# Substitutions in a minibinder against a Ventosimonas gracilis oxidoreductase

Target, an NADP-dependent oxidoreductase domain-containing protein: MPLSALAEQTQAAGKTLKLAGGSPIPILGMGTARLATGRHPIEQEETALKSGLQLGMGLIDTAEIYSNGISEQMVGRVISGRRHKAFVVSKIAPRNATSENAIRHACQRSLQHLSIDSMDLYLLHWRAGEDLQVVVKTFEALKTEGKIRHWGVSNFSVSDMQALFTVKDGKNCAVNQVRYSLADRSIDSN

Starting binder, 66 residues: MKVKSIEIDFFQIFGDDKKVIVYVSIELDDGSIHLYVFDYATEMPDEELVLEVAREAIKKYREENR

Structure prediction before any mutation:
Amino acid sequence: MPLSALAEQTQAAGKTLKLAGGSPIPILGMGTARLATGRHPIEQEETALKSGLQLGMGLIDTAEIYSNGISEQMVGRVISGRRHKAFVVSKIAPRNATSENAIRHACQRSLQHLSIDSMDLYLLHWRAGEDLQVVVKTFEALKTEGKIRHWGVSNFSVSDMQALFTVKDGKNCAVNQVRYSLADRSIDSN
Amino acid sequence: MKVKSIEIDFFQIFGDDKKVIVYVSIELDDGSIHLYVFDYATEMPDEELVLEVAREAIKKYREENR
Repeated sequence: MPLSALAEQTQAAGKTLKLAGGSPIPILGMGTARLATGRHPIEQEETALKSGLQLGMGLIDTAEIYSNGISEQMVGRVISGRRHKAFVVSKIAPRNATSENAIRHACQRSLQHLSIDSMDLYLLHWRAGEDLQVVVKTFEALKTEGKIRHWGVSNFSVSDMQALFTVKDGKNCAVNQVRYSLADRSIDSN
Repeated sequence: MKVKSIEIDFFQIFGDDKKVIVYVSIELDDGSIHLYVFDYATEMPDEELVLEVAREAIKKYREENR
């Protein structure tokens, strides 16, 4: 187990990796799945996100389904006047990825919630039987139109990625974001 | 403090850099969340390594907050 993979938080501030064509993606970021849920006062959560941006935690990871779009709206308020400091990631749920028109509608809604003209990275949130050629074609069109800078997928298995790479332009996928959640019981048993 | 849950996000990059960015979020039973961002790995981990990452993050949190 590489201990260095666990301990490099402060040294990572401002550091990036390179997407296709040298486009930077920050390696230090903040997730929003648990924000805008009523657990904390809204102002406290927004202040924490603003502080994270100031410290160089430039990637903000949200999704259309997080708190039914309220998470995206919170991010929009946080990045107002700070857009240049943020690499904004959002995601479309598969139920909204059934056609070109549905995908365009979902993308526009996320842009409106975020109050921005363009997302840095737009992800299909998980694989659920949608037509990958339709998704990829539409994402490429949105990229050409300047509504998203990069696209990718989330929670795709190896076989899902293999299927994606067989469709036209599927190799232009920038990211596969995979999330593992571990309950207290499974961790504490050891 | 008791750990309620851990979430680990792997951003697998397919661009000019072919790396995996690793984020770990630890939620405690009082609702607080502690974020650890690790540098990166060269490949996606298997399930056993995911558990080891989680245990290491908890250990580090406890050492920093004793």

The binder has three strands and a helix. Its first strand runs alongside the target's strand around N176 to L182, joined by backbone hydrogen bonds. Its other strands face the region of target L17, I27 and L28, and its helix lies over target Y180, L182 and I187. All structures and effects here are model predictions, untested by experiment.

Each step modifies the baseline, the best design so far. Residues belong to the binder unless marked as the target's.

## 1. Q12V/V37T/V50A

With Q12V/V37T/V50A applied, binding is predicted to be enhanced. On the third strand, T37 keeps valine's contact with target L28, reaches target Q9 and adds a hydrogen bond to the target's I27 backbone. V12 still pairs with target N176, and A50, in the helix, still meets target Y180.

Threonine's hydroxyl and valine's preference for strands may both help, but the pose also shifts, so no single cause stands out. All three substitutions enter the baseline.

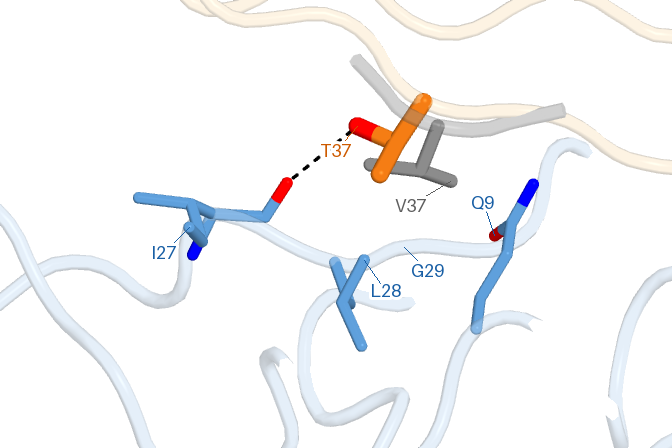
V37T beside target Q9, I27, L28 and G29, with the old side chain gray, the new one orange and target residues blue. These views use one predicted model apiece and draw its polar contacts as dashes; the discussion ignores those that don't recur across predictions.

## 2. F10L

All told, the F10L variant is expected to bind more weakly. Like phenylalanine, leucine at this first-strand position pairs with the target's V178 backbone and rests against target Y180. The local contacts therefore do not explain the loss, though a flat ring may cover the tyrosine better. F10 stays.

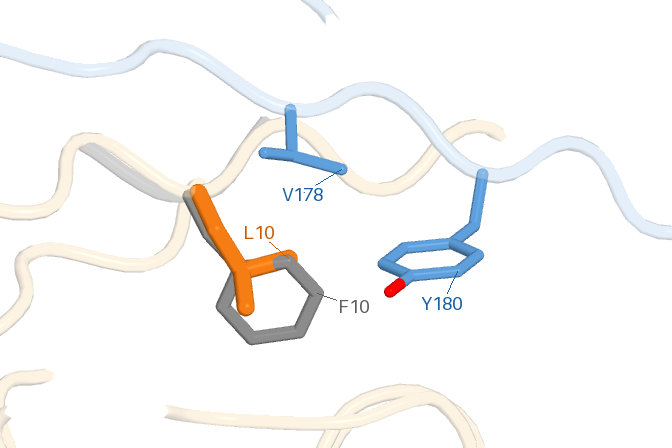
F10L with target V178 and Y180.

## 3. D9N/F10L

If D9N/F10L were made, binding would probably be compromised, the model predicts. N9 keeps the hydrogen bond to target Q177 but gives up the salt bridge to target R179, along with a like-charge approach to target D61. L10 retains its partners as the pose shifts. Since F10L is unfavorable alone, the cost of neutralizing D9 is unclear. Neither is kept.

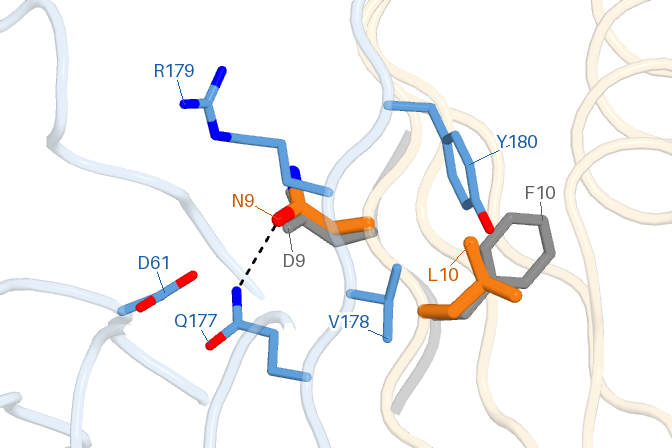
D9N/F10L with target D61 and Q177 to Y180.

## 4. V12I/Y23G/D46Y

Applied to the baseline, V12I/Y23G/D46Y is predicted to be strongly detrimental. Since step 1, Y23 on the second strand has lain against target D61 and hydrogen-bonded to it. Glycine loses both interactions and tends to destabilize strands, making it the likeliest cause. I12 keeps valine's contacts with target N176, and loop position 46 only grazes target Y180 either way. The baseline stands.

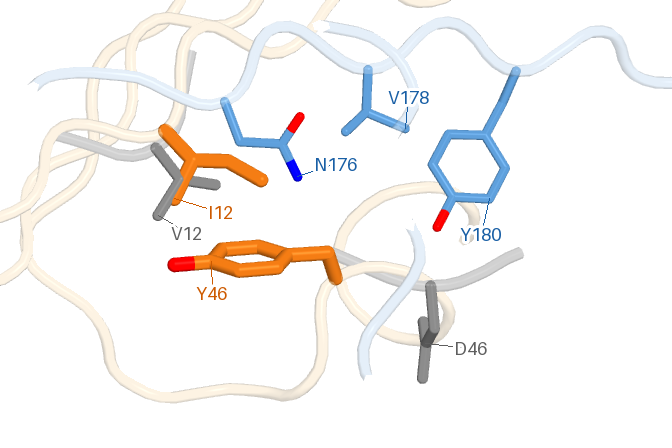
V12I and D46Y with target N176, V178 and Y180.

## 5. I21H/E47R

The predicted change in binding for I21H/E47R is negligible. On the second strand, H21 still meets target L17 and I27, trading contact with target I25 for a hydrogen bond to the target's I27 backbone. In the helix, R47 gains a backbone-mediated hydrogen bond with target Y180, while elsewhere T37 loses its hydrogen bond. Gains and losses may cancel, and neither substitution is adopted.

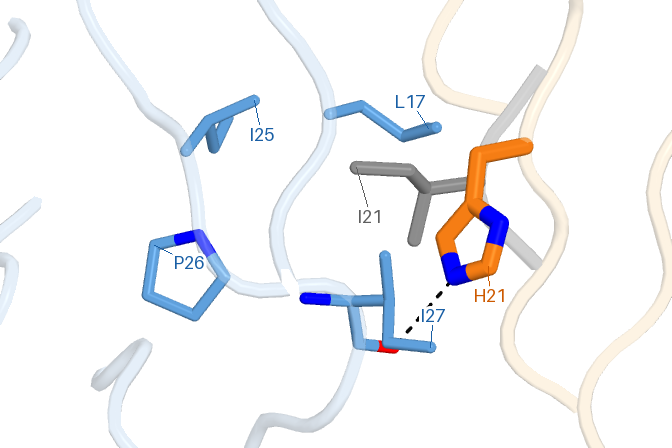
I21H with target L17, I25, P26 and I27.

## 6. D9Q/E27Y/E64R

With D9Q/E27Y/E64R installed, the design is modelled as an inferior binder. Q9 still hydrogen-bonds to target Q177 but cannot form a salt bridge with target R179. Y27 leans on target R34, where glutamate bridged to both target R34 and R39. R64 removes a like-charge approach to target E8 without finding a partner. Stripping acids from an arginine-rich surface plausibly explains the decline. The set is dropped.

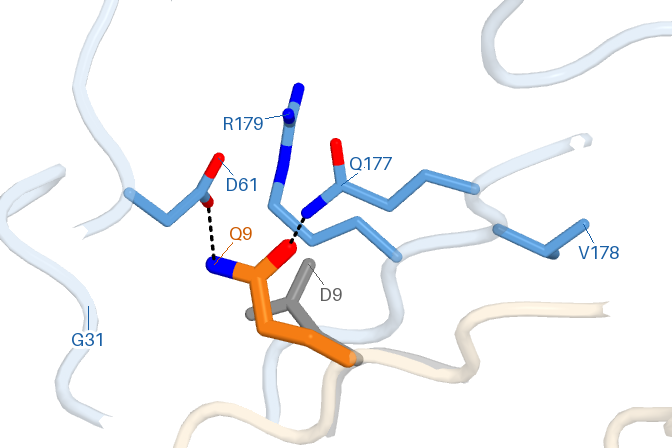
D9Q with target G31, D61 and Q177 to R179.

## 7. Y23K/R62V/N65L

With Y23K/R62V/N65L applied, predicted binding is reduced. Despite its complementary charge, K23 only brushes target D61, which tyrosine held by a hydrogen bond. V62 forfeits the helix's salt bridge to target D188, and L65 loses a faint contact with target S4. Either of the first two losses could matter. None is retained.

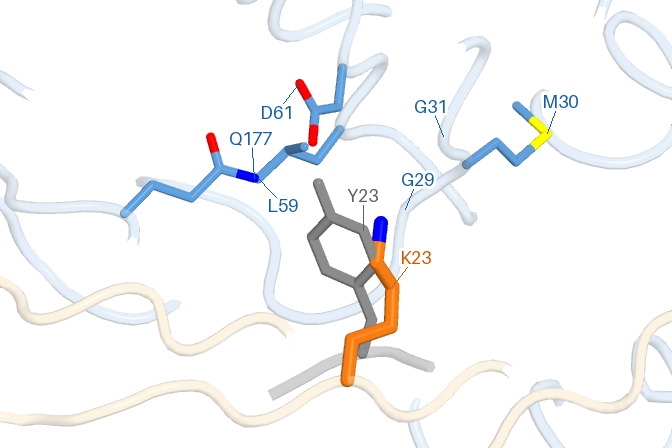
Y23K with target G29 to G31, L59, D61 and Q177.

## 8. E7R/L51Q

All told, the E7R/L51Q variant is computed to bind about as well as the baseline. E7, on the first strand, forms salt bridges with target R34 and R179 and a hydrogen bond with target S181. Arginine gives these up, lies against the like-charged target R179 and hydrogen-bonds to target Y66. Q51 loosens the helix's contact with target L182. The contacts do not readily explain this tolerance. The baseline is unchanged.

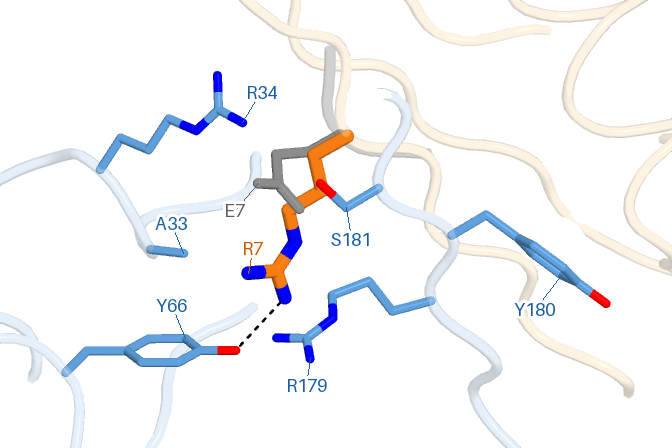
E7R with target A33, R34, Y66 and R179 to S181.

## 9. I8Y/G31Q/A50L

If I8Y/G31Q/A50L were made, predicted binding would be severely compromised. The variant cannot be placed reliably on the target, so its contacts are unknown. In the baseline, I8 and A50 both meet target Y180, and G31 has a backbone-mediated hydrogen bond with target H40. Larger side chains may crowd the area around target Y180, or losing glycine may strain the fold. All are discarded.

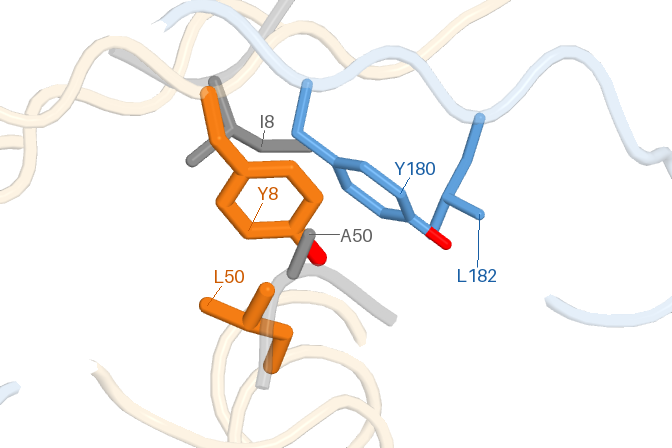
I8Y and A50L with target Y180 and L182.

## 10. I6N/K19I

Applied to the baseline, I6N/K19I is predicted to be highly detrimental. Again, no trustworthy binding arrangement emerges. In the baseline, I6 pairs with the target's L182 backbone and contacts target I187, while K19 lies against target L17. Asparagine is polar and poorly suited to strands, so it may disrupt the pairing, although K19I could contribute. Neither is kept.

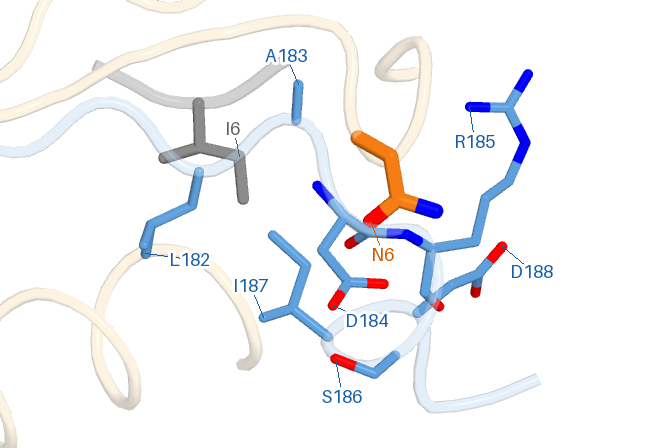
I6N laid onto the baseline's pose, with target L182 to D188.

## 11. H34F

For H34F, the expected change in binding is essentially none. Histidine on the third strand touches target P2, whereas phenylalanine has no lasting partner, suggesting a peripheral position. The T37 hydrogen bond and R62 salt bridge also disappear, so neither seems essential. H34 stays.

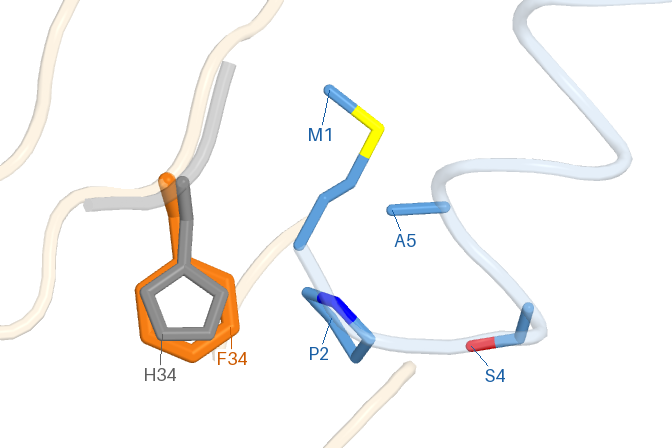
H34F with target M1, P2, S4 and A5.

## 12. I8Q/L35V/D46S

With I8Q/L35V/D46S installed, the binder is predicted to be inferior. Q8 preserves backbone pairing with target Y180 but loses isoleucine's side-chain contacts with target Y180 and L182. On the third strand, the shorter V35 withdraws from target M30 and M57, loses a hydrogen bond with target Q9 and only skims target L6. Position 46 remains marginal. Reduced hydrophobic burial is the likely cost, and the baseline stands.

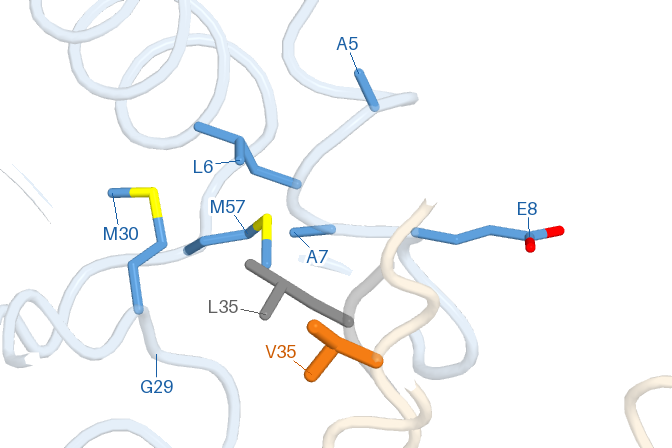
L35V with target A5 to E8, G29, M30 and M57.

## 13. E7D/Y23H

With E7D/Y23H applied, modelled binding is enhanced. D7 keeps the salt bridges to target R34 and R179 and the hydrogen bond to target S181, and now lies closely against target R179. H23 leaves target D61 to hydrogen-bond with the target's I27 backbone and nestle against target G29 and L59, while F11 gains contact with target D61.

A compact polar ring may fit here better than tyrosine, glycine or lysine, but the two substitutions cannot be separated. Both join the baseline.

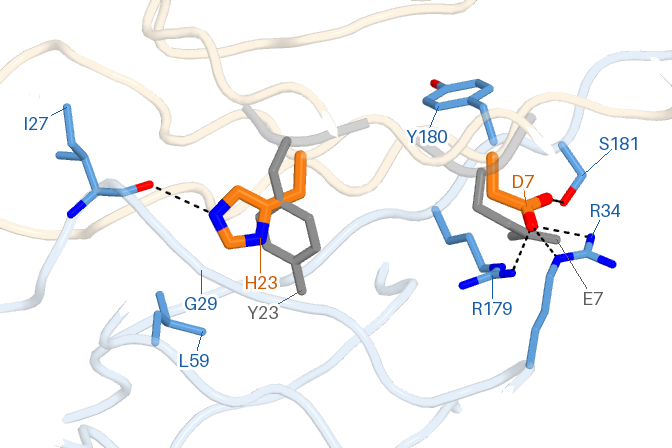
E7D/Y23H with target I27, G29, R34, L59 and R179 to S181.

## 14. F14V/S32A/K60R

All told, the F14V/S32A/K60R variant is expected to bind no differently. In the loop after the first strand, V14 keeps the backbone pairing with target A174 and the contacts with target C173 and V175. It exchanges target M161 and N176 for target F165, so a smaller hydrophobe appears adequate. A32 loses a faint contact with target H40, and position 60 stays at the fringe near target E8. None is adopted.

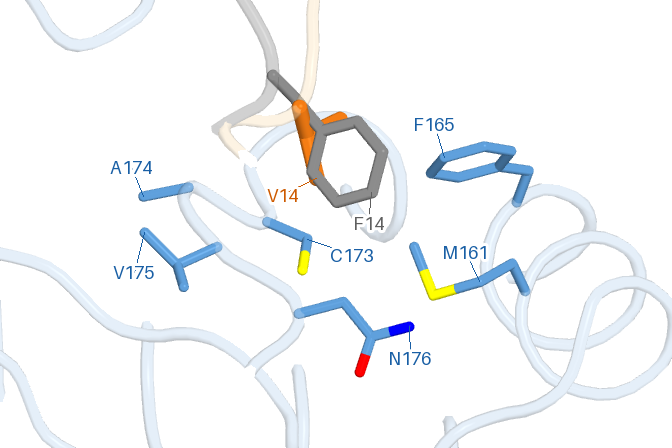
F14V with target M161, F165 and C173 to N176.

## 15. D39V

If D39V were made, predicted binding would improve. On the third strand, D39 formed a salt bridge with target K15 in the starting design but has no stable partner in the baseline. Valine makes contact with target I27, and F10 and P45 gain contact with target V178, though I21, G31 and L35 each lose an interaction. Replacing an unpaired charge with a strand-favoring hydrophobe beside a nonpolar patch probably explains the gain. D39V is carried forward.

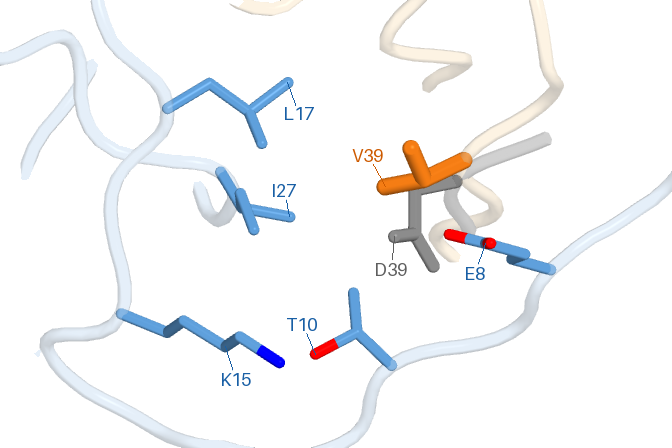
D39V with target E8, T10, K15, L17 and I27.

## The resulting design

The best design carries E7D/Q12V/Y23H/V37T/D39V/V50A. It is predicted to bind far better than the starting binder, with a confidently modelled interface.

Final sequence: MKVKSIDIDFFVIFGDDKKVIVHVSIELDDGSIHLYTFVYATEMPDEELALEVAREAIKKYREENR

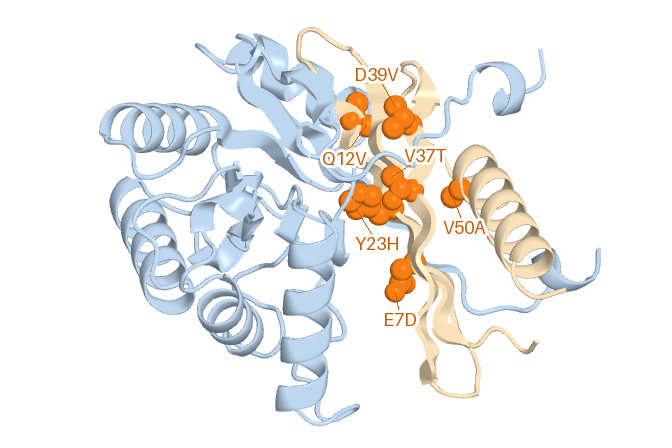
The final complex, with the target pale blue, the binder pale orange and side chains that differ from the start as orange spheres.

## What the target wants

The predictions favor a binder strand whose positions 6, 8, 10 and 12, followed by loop position 14, pair with the target backbone from L182 to A174. They favor isoleucine at 6 and 8, phenylalanine at 10 and a small residue at 50, near target Y180. Position 14 tolerates a smaller hydrophobe.

Acids at 7, 9 and 27 complement target R34, R39 and R179, although position 7 appears adaptable. Around target I27, the predictions favor histidine at 23, threonine at 37 and valine at 39.

They disfavor leucine at 10 and an unpaired acid at 39, the clearest cases because each rests on a single substitution. Combined substitutions also caution against polar residues at 6 or 8, added bulk at 8 and 50, glycine or lysine at 23, shortening L35, and neutralizing 9 and 27 together.